Mutating a nanobody against a MarR family regulator

The target is a DNA-binding MarR family transcriptional regulator from Actinomycetes: MSADDRAARTDSSNARRASFRASREAEARVLLLIDGFSRKTTGPRTLEGRVKLAKLDFLLRYPRYLATVLASRGLREADREALDRQDSPLESRMMRYRYGPWDPSYFAVLGSLVGRGLIEVVPAEGTNALGYRTTESGAALADHFKEDGAFEDMVGRIMLLRRHLDLTGESLKKMLYDLPEVADATWHEELT

The starting binder is a nanobody of 119 residues: EVQLVESGGGVVQPGGSLRLSCAASGSGIRVRRSAWYRQAPGKQRELVALIRSNGNIESADSVKGRFTISRVNAKDTVYLQMNSLRPEDTALYYCYMFISRGDDYRYYWGQGTLVTVSS

Folding the sequences together gives this model.
């Protein structure tokens, strides 16, 4: 077996492992995001539509851009400073992936969560769109993740999204488009 | 309403020690993550040490071996034991907590407690 064959095998194996870990973390992340919106005290207890999910998930993955968006909306200083932590290496790699309504990997994550009985699709109140919420089993798993210290920063960001950015998918899309720093990042992610 | 109360700041000589404490108060709260930050005059606020709900600790390199963060969950209190203090440790020290009440998770800052290290 040549050195070129070993190198190719090693690269493929590393890419497969990285893709597997990203998929698992993406499932946990999306479950936690949907669960956060399933527990709202005001308005519908759902996350309404795939566009909204994708835009909130983008901001969840990139605390720097979330901080920029929240500052434009007059966020309290204390909450904004909590978002100044650097992106993780995994989150940086995930900037290469497209996360929109047509991304096959994203549909695979949602399909996995539905198929595992962790989330359900429901009619979204006040729209013709469908919404997502956690099942009893999904909520229990989300509670388990919240007790794990590894997810504490992600849970904090989800709470900020729920509190300040529980907007329609169209409002979120327009808001992100109107912020050049964030729009440039979204454009780059969509091209790659 | 959740409130954080810091104490333990003061004036000490180089090489001295201080112990800061921060207690959270409120009905039905659970402290998830606790941290100490500091801000010296004219400088940006920086993380000193944190302790996560699972007990994992992170400390700034500038204080490793000298400062120890700890907590007592039954009292919703976090401590910072500061030993071998140096003039560059002079700063306003802030408690910072991630606290849940039911499904409501929020970040809280204390008002700060002043530490002055001078000869």
């Amino acid at each position: 077996m040549s050195a070129d064959d070993r190198a190719a095998r090693t690269d493929s194996s590393n890419a497969r492992r990285a893709s597997f870990r990203a998929s698992r973390e993406a499932e946990a992340r999306v479950l936690l995001l949907i669960d956060g919106f399933s527990r709202k005290t005001t308005g519908p207890r759902t996350l309404e539509g795939r566009v909204k999910l994708a835009k909130l998930d983008f901001l969840l993955r990139y605390p720097r851009y979330l901080a920029t968006v929240l500052a434009s909306r007059g966020l309290r200083e204390a909450d904004r400073e909590a978002l100044d932590r650097q992106d993780s290496p995994l989150e940086s790699r995930m900037m290469r992936y497209r996360y929109g309504p047509w991304d096959p990997s994203y549909f695979a994550v949602l399909g996995s969560l539905v198929g595992r009985g962790l989330i359900e699709v429901v009619p979204a109140e006040g729209t013709n769109a469908l919404g997502y919420r956690t099942t009893e089993s999904g909520a229990a798993l989300a509670d388990h993740f919240k007790e794990d210290g590894a997810f504490e920063d992600m849970v904090g960001r989800i709470m900020l999204l729920r509190r300040h950015l529980d907007l329609t998918g169209e409002s979120l899309k327009k808001m992100l488009y109107d912020l050049p720093e964030v729009a440039d990042a979204t454009w780059h992610e969509e091209l790659t | 309403e959740v409130q954080l109360v810091e104490s333990g700041g003061g004036v000490v000589q180089p090489g001295g020690s201080l112990r800061l404490s921060c207690a959270a108060s409120g009905s039905g709260i659970r402290v998830r993550r606790s941290a100490w930050y500091r801000q010296a005059p004219g400088k940006q606020r920086e993380l000193v040490a944190l302790i996560r709900s699972n007990g994992n600790i992170e400390s700034a390199d500038s204080v490793k071996g000298r400062f120890t963060i700890s907590r007592v969950n039954a009292k919703d209190t976090v401590y910072l034991q500061m030993n071998s203090l140096r003039p560059e440790d002079t700063a306003l020290y802030y408690c910072y907590m991630f606290i849940s009440r039911g499904d409501d998770y929020r970040y809280y800052w204390g008002q700060g407690t002043l530490v002055t290290v001078s000869s």

The site on the target is almost entirely helical, comprising Arg39 and residues in the stretches from Arg76 to Gln86 and from Lys146 to Arg163. It mixes acidic, basic and nonpolar patches. All structures and binding effects described here come from computer prediction, not from laboratory measurement.

Residues are numbered sequentially along each chain, without an antibody numbering scheme. Every mutation is in the binder, and each trial is compared with the reference, the best design up to that point.

Trial 1. What happens with methionine in place of Arg33 and arginine in place of Phe98? Arg33, in CDR1, forms a salt bridge with target Asp153 but lies near the like charge of target Arg85. Phe98, in CDR3, rests on target Val155 and Gly156. Prediction: binding is weaker, and no reliable pose emerges. Losing a salt bridge or putting charge on a nonpolar patch could each be responsible.

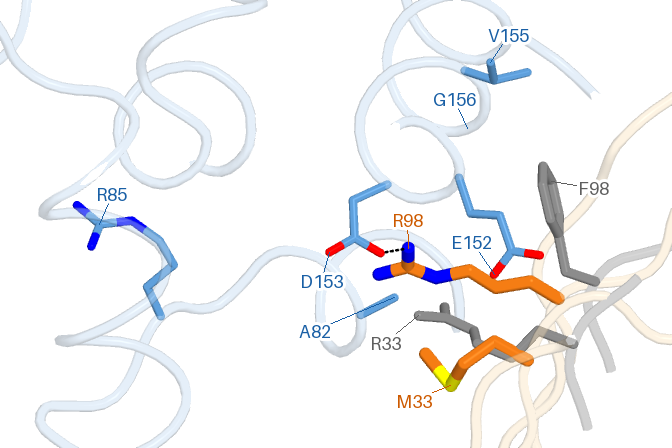
Methionine at 33 and arginine at 98 near target Arg85, Asp153, Val155 and Gly156, with old side chains gray, new ones orange and target residues blue. Only one of the repeated predictions is pictured each time, with dashes for its possible hydrogen bonds; the description keeps to bonds found in a majority of the models.

Trial 2. How does histidine fare in place of Tyr107, a CDR3 residue lying against target Ala82 and Gly156? Prediction: the score is about level, so the reference stays. Histidine hydrogen-bonds to the backbone of target Gly156 and touches Leu160, while binder Arg33 settles against target Asp153. However, binder residues 103 to 105 lose contacts with target Arg162, Arg163 and Lys146. The gains and losses may cancel.

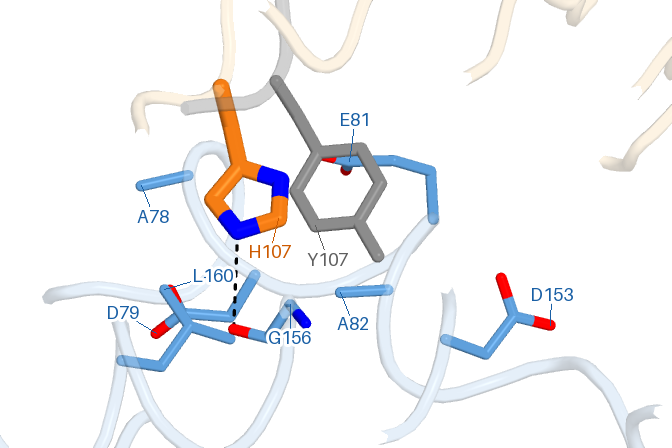
Histidine in place of Tyr107, with target Ala82, Gly156 and Leu160.

Trial 3. What follows from phenylalanine in place of Ser53 and leucine in place of Tyr105? Ser53, in CDR2, hydrogen-bonds to target Glu152 through both backbone and side chain. Tyr105, in CDR3, lies against target Lys146, Val155 and Met159, and its backbone bonds to Arg163. Prediction: the pair is far inferior by the score, with no dependable pose. Phenylalanine may crowd Glu152, or leucine may cover less surface than the ring did.

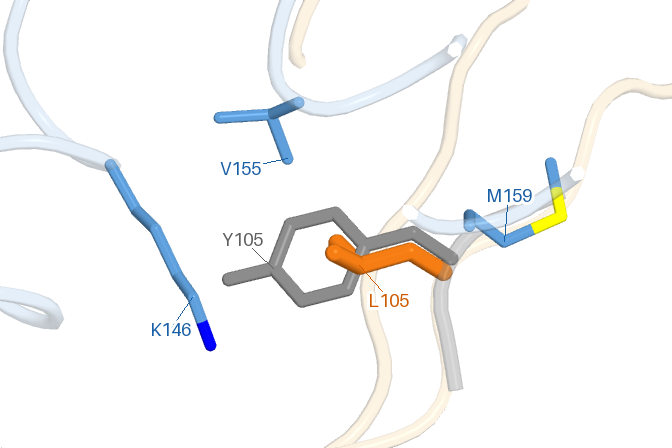
Leucine in place of Tyr105, with target Lys146, Val155 and Met159.

Trial 4. What is the effect of valine in place of Leu50, a CDR2 residue that only grazes target Arg85? Prediction: this is expected to hurt. Valine keeps no consistent target contact. Binder Arg32 gains contact with target Glu152, but Asp103 loses its backbone bond to target Arg162. These changes do not clearly explain the result, though Leu50 may help support its neighbours.

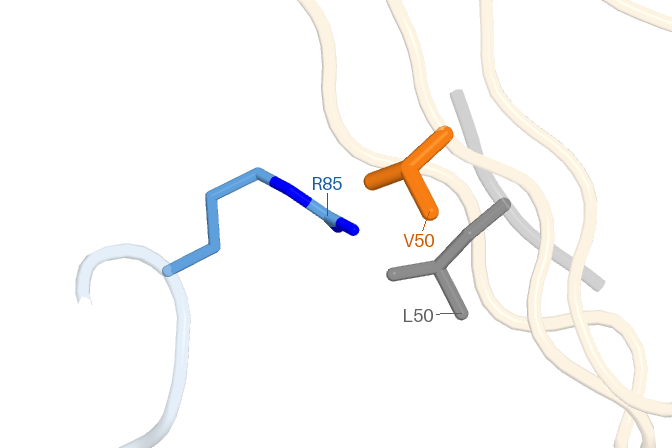
Valine in place of Leu50, with target Arg85.

Trial 5. What does aspartate do in place of Tyr105, whose ring lies on target Lys146, Val155 and Met159? Prediction: binding is much weaker, and the binder finds no convincing placement. Although aspartate might pair with a lysine, a short, charged side chain probably cannot replace a broad ring on this largely nonpolar surface.

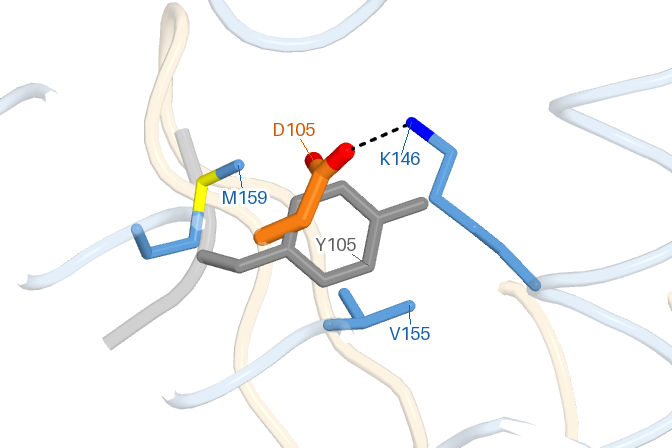
Aspartate in place of Tyr105, with target Lys146, Val155 and Met159.

Trial 6. How does leucine compare in place of Asp103? This CDR3 aspartate rests against target Arg39 in a salt bridge, and its backbone bonds to target Arg162. Prediction: leucine is expected to hurt badly, leaving the pose uncertain. It has a similar branched shape but no polar atoms to offer Arg39, which is the likely problem.

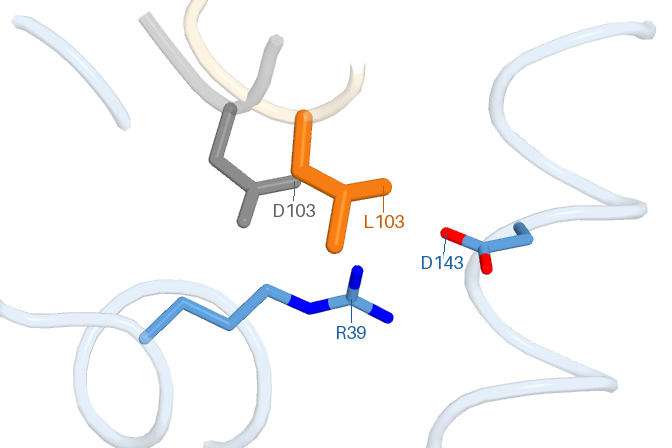
Leucine in place of Asp103, with target Arg39 and Asp143.

Trial 7. What comes of valine in place of Asn54 and proline in place of Tyr105? Asn54, in CDR2, touches target Gly149, and Tyr105 covers target Lys146, Val155 and Met159. Prediction: the design is far inferior by the score and has no trustworthy pose. Proline removes the aromatic ring and constrains the backbone beside target Arg163, a plausible cause, but valine's share is unknown.

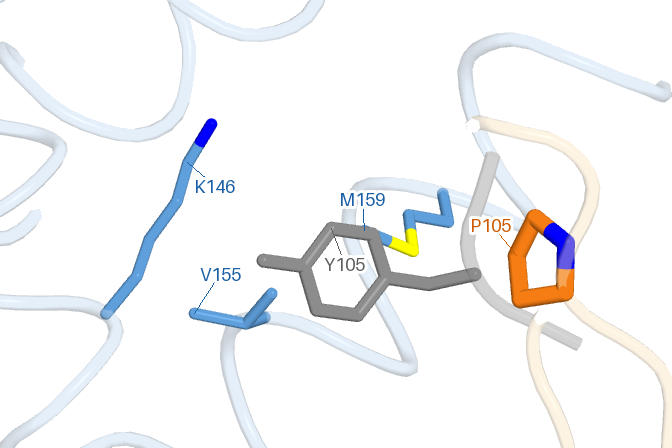
Proline in place of Tyr105, with target Lys146, Val155 and Met159.

Trial 8. What happens with arginine in place of Tyr107, which contacts target Ala82 and Gly156? Prediction: binding weakens sharply, with no well-defined complex. Since histidine is tolerated here, the space beside these small residues seems to suit a flat ring better than a long, charged chain.

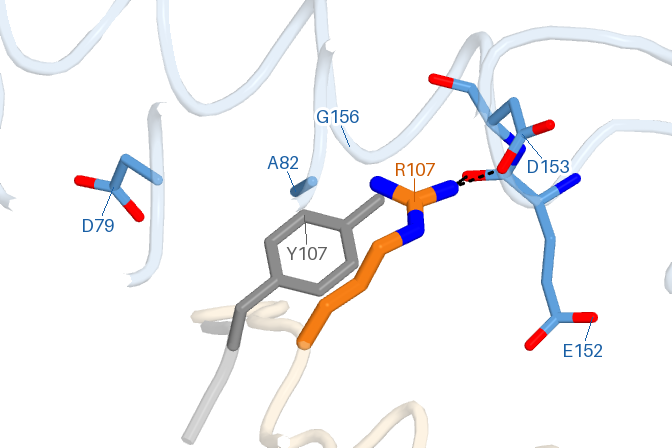
Arginine in place of Tyr107, with target Asp79, Ala82, Asp153 and Gly156.

Trial 9. What about arginine in place of Ser53 together with aspartate in place of Tyr105? The serine bonds to target Glu152, and the tyrosine lies on target Lys146, Val155 and Met159. Prediction: the combination is expected to hurt greatly, and its pose is unresolved. The aspartate does this alone in trial 5, so all that can be said of arginine is that it brings no rescue.

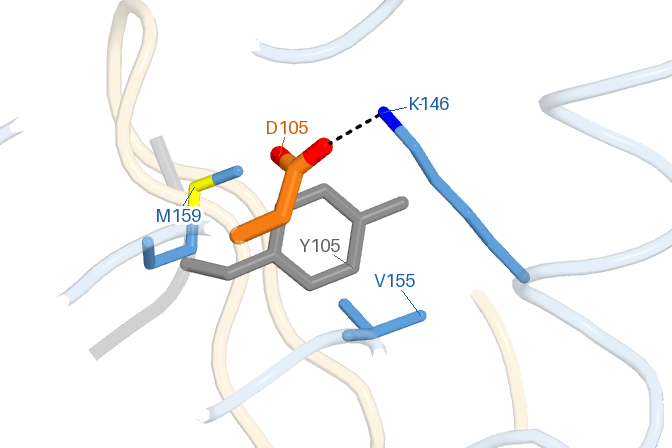
Aspartate in place of Tyr105, with target Lys146, Val155 and Met159.

Trial 10. What results from glycine in place of both Asp103 and Arg106? Asp103 pairs with target Arg39. Arg106, also in CDR3, leans on target Arg163, close to the positive charges of that residue and target Arg76. Prediction: binding is much weaker, with no reliable pose. Any relief from repulsion may be outweighed by lost contacts and a floppier loop.

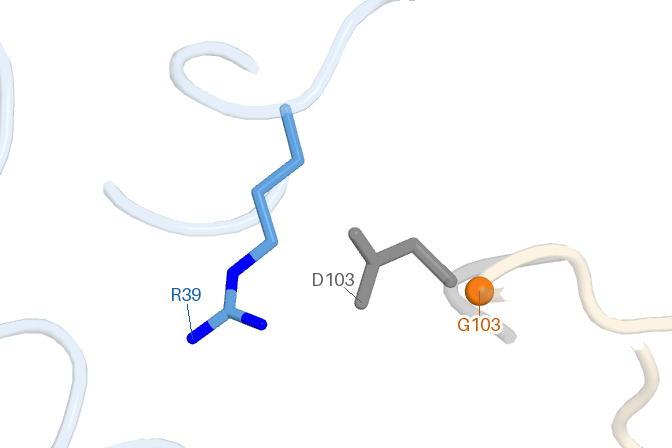
Glycine in place of Asp103 near target Arg39, with the variant laid onto the earlier design's pose.

Trial 11. How does serine do in place of Asp103, the partner of target Arg39? Prediction: by the score it is far inferior, and the binder's placement is uncertain. Serine is polar, but its hydroxyl may be too close to the backbone to reach Arg39 well. Together with the leucine result, this suggests that both polarity and reach matter.

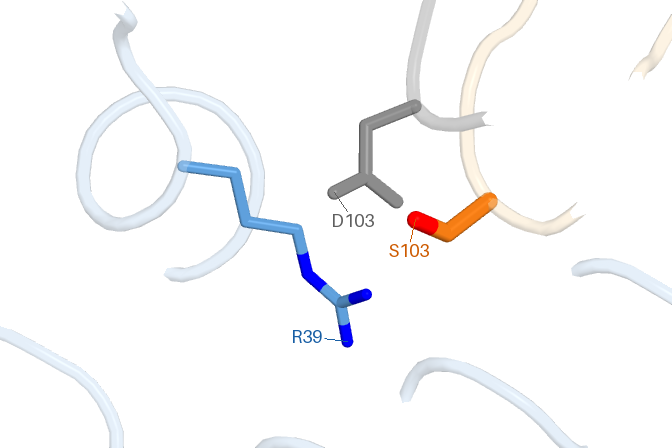
Serine in place of Asp103, with target Arg39.

Trial 12. What is the effect of histidine in place of Arg52 and tryptophan in place of Asp104? Arg52, in CDR2, forms a salt bridge with target Asp153, as Asp104, in CDR3, does with target Arg163. Prediction: binding falls off steeply, and no credible pose is found. Each mutation removes a charge matched to the target, so either could account for it.

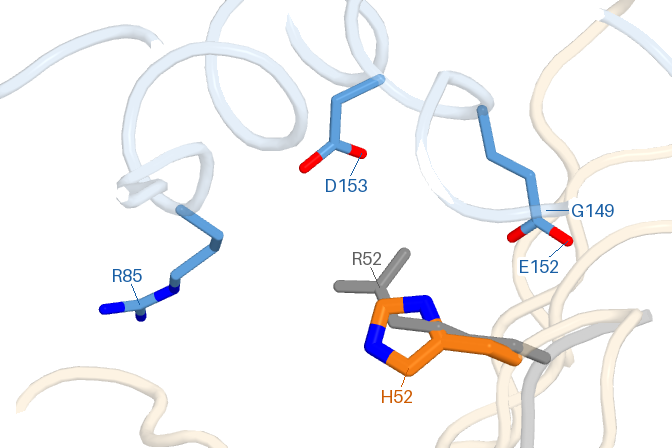
Histidine in place of Arg52, with target Arg85, Glu152 and Asp153.

Trial 13. What happens with glycine in place of Ser53, whose backbone and hydroxyl both bond to target Glu152? Prediction: binding is much stronger, and this design becomes the reference. The backbone bond survives, and binder Tyr96 gains contact with target Glu81. The contacts alone hardly explain so large a gain. Glycine may let CDR2 bend or approach the helix more comfortably.

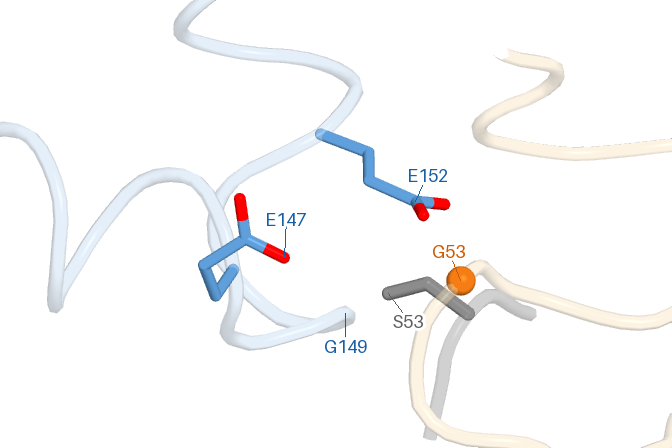
Glycine in place of Ser53, with target Glu147, Gly149 and Glu152.

Trial 14. With Gly53 carried forward, how does methionine fare in place of Arg52? The arginine pairs with target Asp153 while lying near the positive target Arg85. Prediction: methionine is expected to hurt severely. It makes no lasting target contact, and Gly53 loses its bond to target Glu152, although binder Arg32 gains one to the backbone of target Lys146. The salt bridge apparently matters more than the nearby repulsion and may hold CDR2 in position.

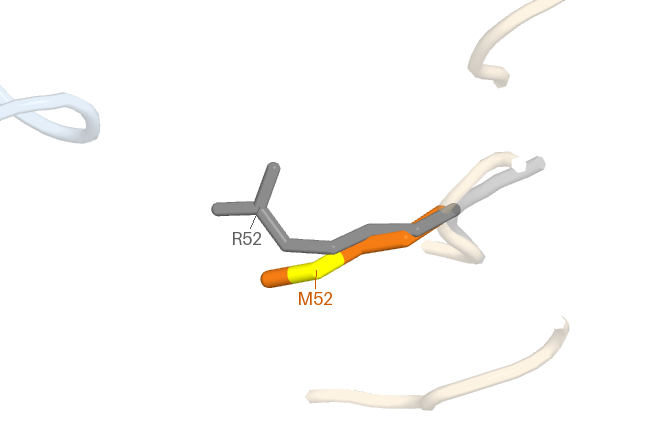
Methionine in place of Arg52, with the old binder laid onto the new pose and no target residue close enough to draw.

Trial 15. What does proline do in place of Tyr96? This CDR3 tyrosine hydrogen-bonds to the backbone of target Ala78 and Ala82 and lies against Ala78 and Glu81. Prediction: the variant is inferior by the score. Proline has no steady hold on the target. Binder Tyr107 gains contact with target Glu81 but loses Arg76 and Ala78, and binder Arg106 moves away from target Arg76. Tyrosine's reach and hydroxyl probably help seat the binder on this helix.

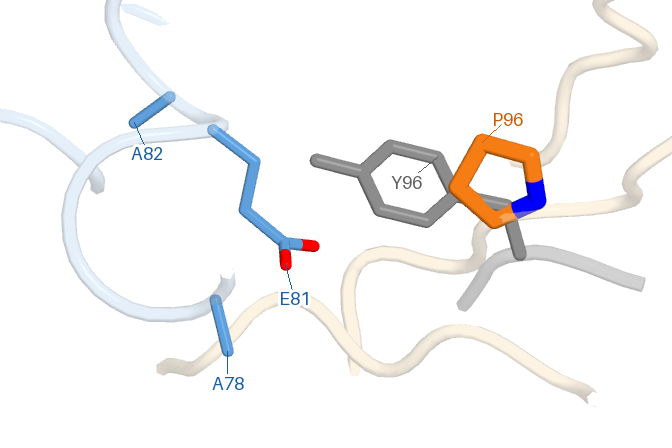
Proline in place of Tyr96, with target Ala78, Glu81 and Ala82.

Trial 16. What follows from asparagine in place of both Arg33 and Asp103? In the current reference, Arg33 lies near target Arg85 and no longer has a salt bridge. Asp103 still engages target Arg39 and Arg162. Prediction: binding is stronger, and both mutations join Gly53 in the reference. Asn33 touches and hydrogen-bonds to target Glu152, and the repulsion at this position is gone. Asn103 hydrogen-bonds to Arg39 and keeps the backbone bond to Arg162. Neither mutation can be credited separately, but position 103 appears able to do without charge if aspartate's size and polarity remain.

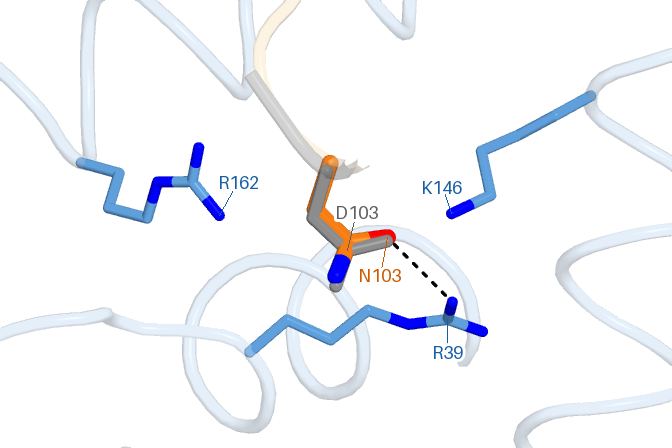
Asparagine in place of Asp103, with target Arg39, Lys146 and Arg162.

Trial 17. What comes of asparagine in place of Gly53 and arginine in place of Tyr105? Gly53 bonds to target Glu152 through its backbone, and Tyr105 covers target Lys146, Val155 and Met159. Prediction: the pair is far inferior by the score, with no dependable pose. Arginine brings positive charge toward target Lys146 and Arg163, while asparagine may undo the benefit of glycine. Their effects cannot be separated.

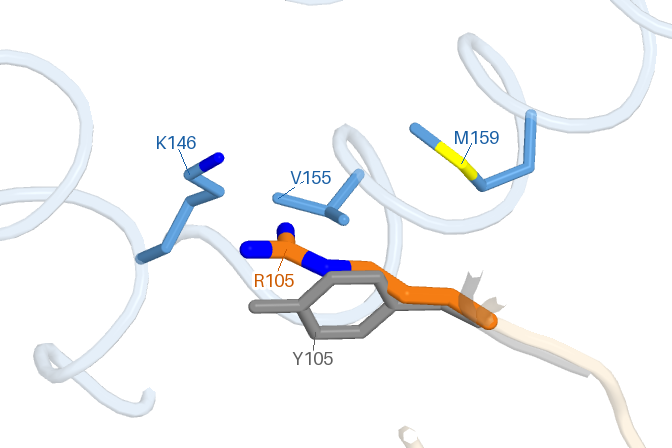
Arginine in place of Tyr105 near target Lys146, Val155 and Met159, with the variant laid onto the earlier design's pose.

Trial 18. What happens with threonine in place of Arg32 and tyrosine in place of Arg52? Arg32, in CDR1, forms a salt bridge with target Glu147, and Arg52 now pairs with both Glu152 and Asp153 of the target. Prediction: binding is much weaker, and no convincing pose remains. Removing positive charges that face this acidic patch is the likely cause, consistent with trial 14, though the part played by Arg32 is not isolated.

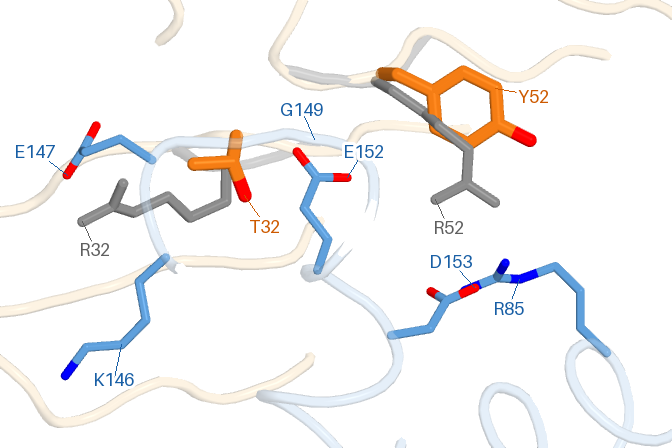
Threonine at 32 and tyrosine at 52 near target Glu147, Glu152 and Asp153, with the variant laid onto the earlier design's pose.

The best design comes from trial 16 and carries Asn33, Gly53 and Asn103. It is far superior to the start by the score, and its interface is predicted with confidence. Its sequence is: EVQLVESGGGVVQPGGSLRLSCAASGSGIRVRNSAWYRQAPGKQRELVALIRGNGNIESADSVKGRFTISRVNAKDTVYLQMNSLRPEDTALYYCYMFISRGNDYRYYWGQGTLVTVSS

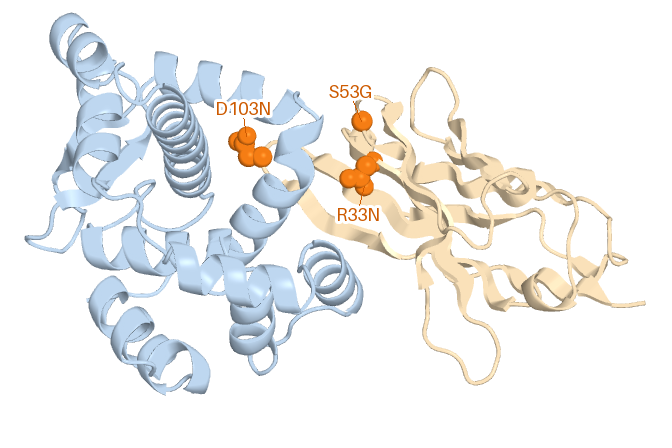
The whole final complex, with the target pale blue, the binder pale orange and the side chains that differ from the start as orange spheres.

What does this target want from a binder? At its acidic patch, the predictions favor positive charge: binder Arg52 facing target Glu152 and Asp153, with Arg30 and Arg32 facing target Glu147. Only Arg52 is tested alone. Beside it they favor glycine at 53, and the best design has a neutral hydrogen-bonding residue at 33, near target Arg85.

At the target's arginines, the predictions favor polar partners of suitable length: asparagine or aspartate at binder position 103 for target Arg39, with Asp104 retained opposite target Arg163.

Aromatic rings carry much of the remaining modelled interface. Binder Tyr105 and Phe98 cover the surface around target Val155, while Tyr96 and Tyr107 lie along target Ala78 and Ala82, with histidine also acceptable at 107. Framework residues Tyr37, Arg45 and Trp109 add contacts around target Glu77 and Glu81.

The predictions argue against aspartate at 105, arginine at 107, leucine or serine at 103, methionine at 52, proline at 96 and valine at 50. Every design lacking Tyr105 or Arg52 fares far worse, often alongside another mutation, so these are the residues the predictions most consistently favor keeping.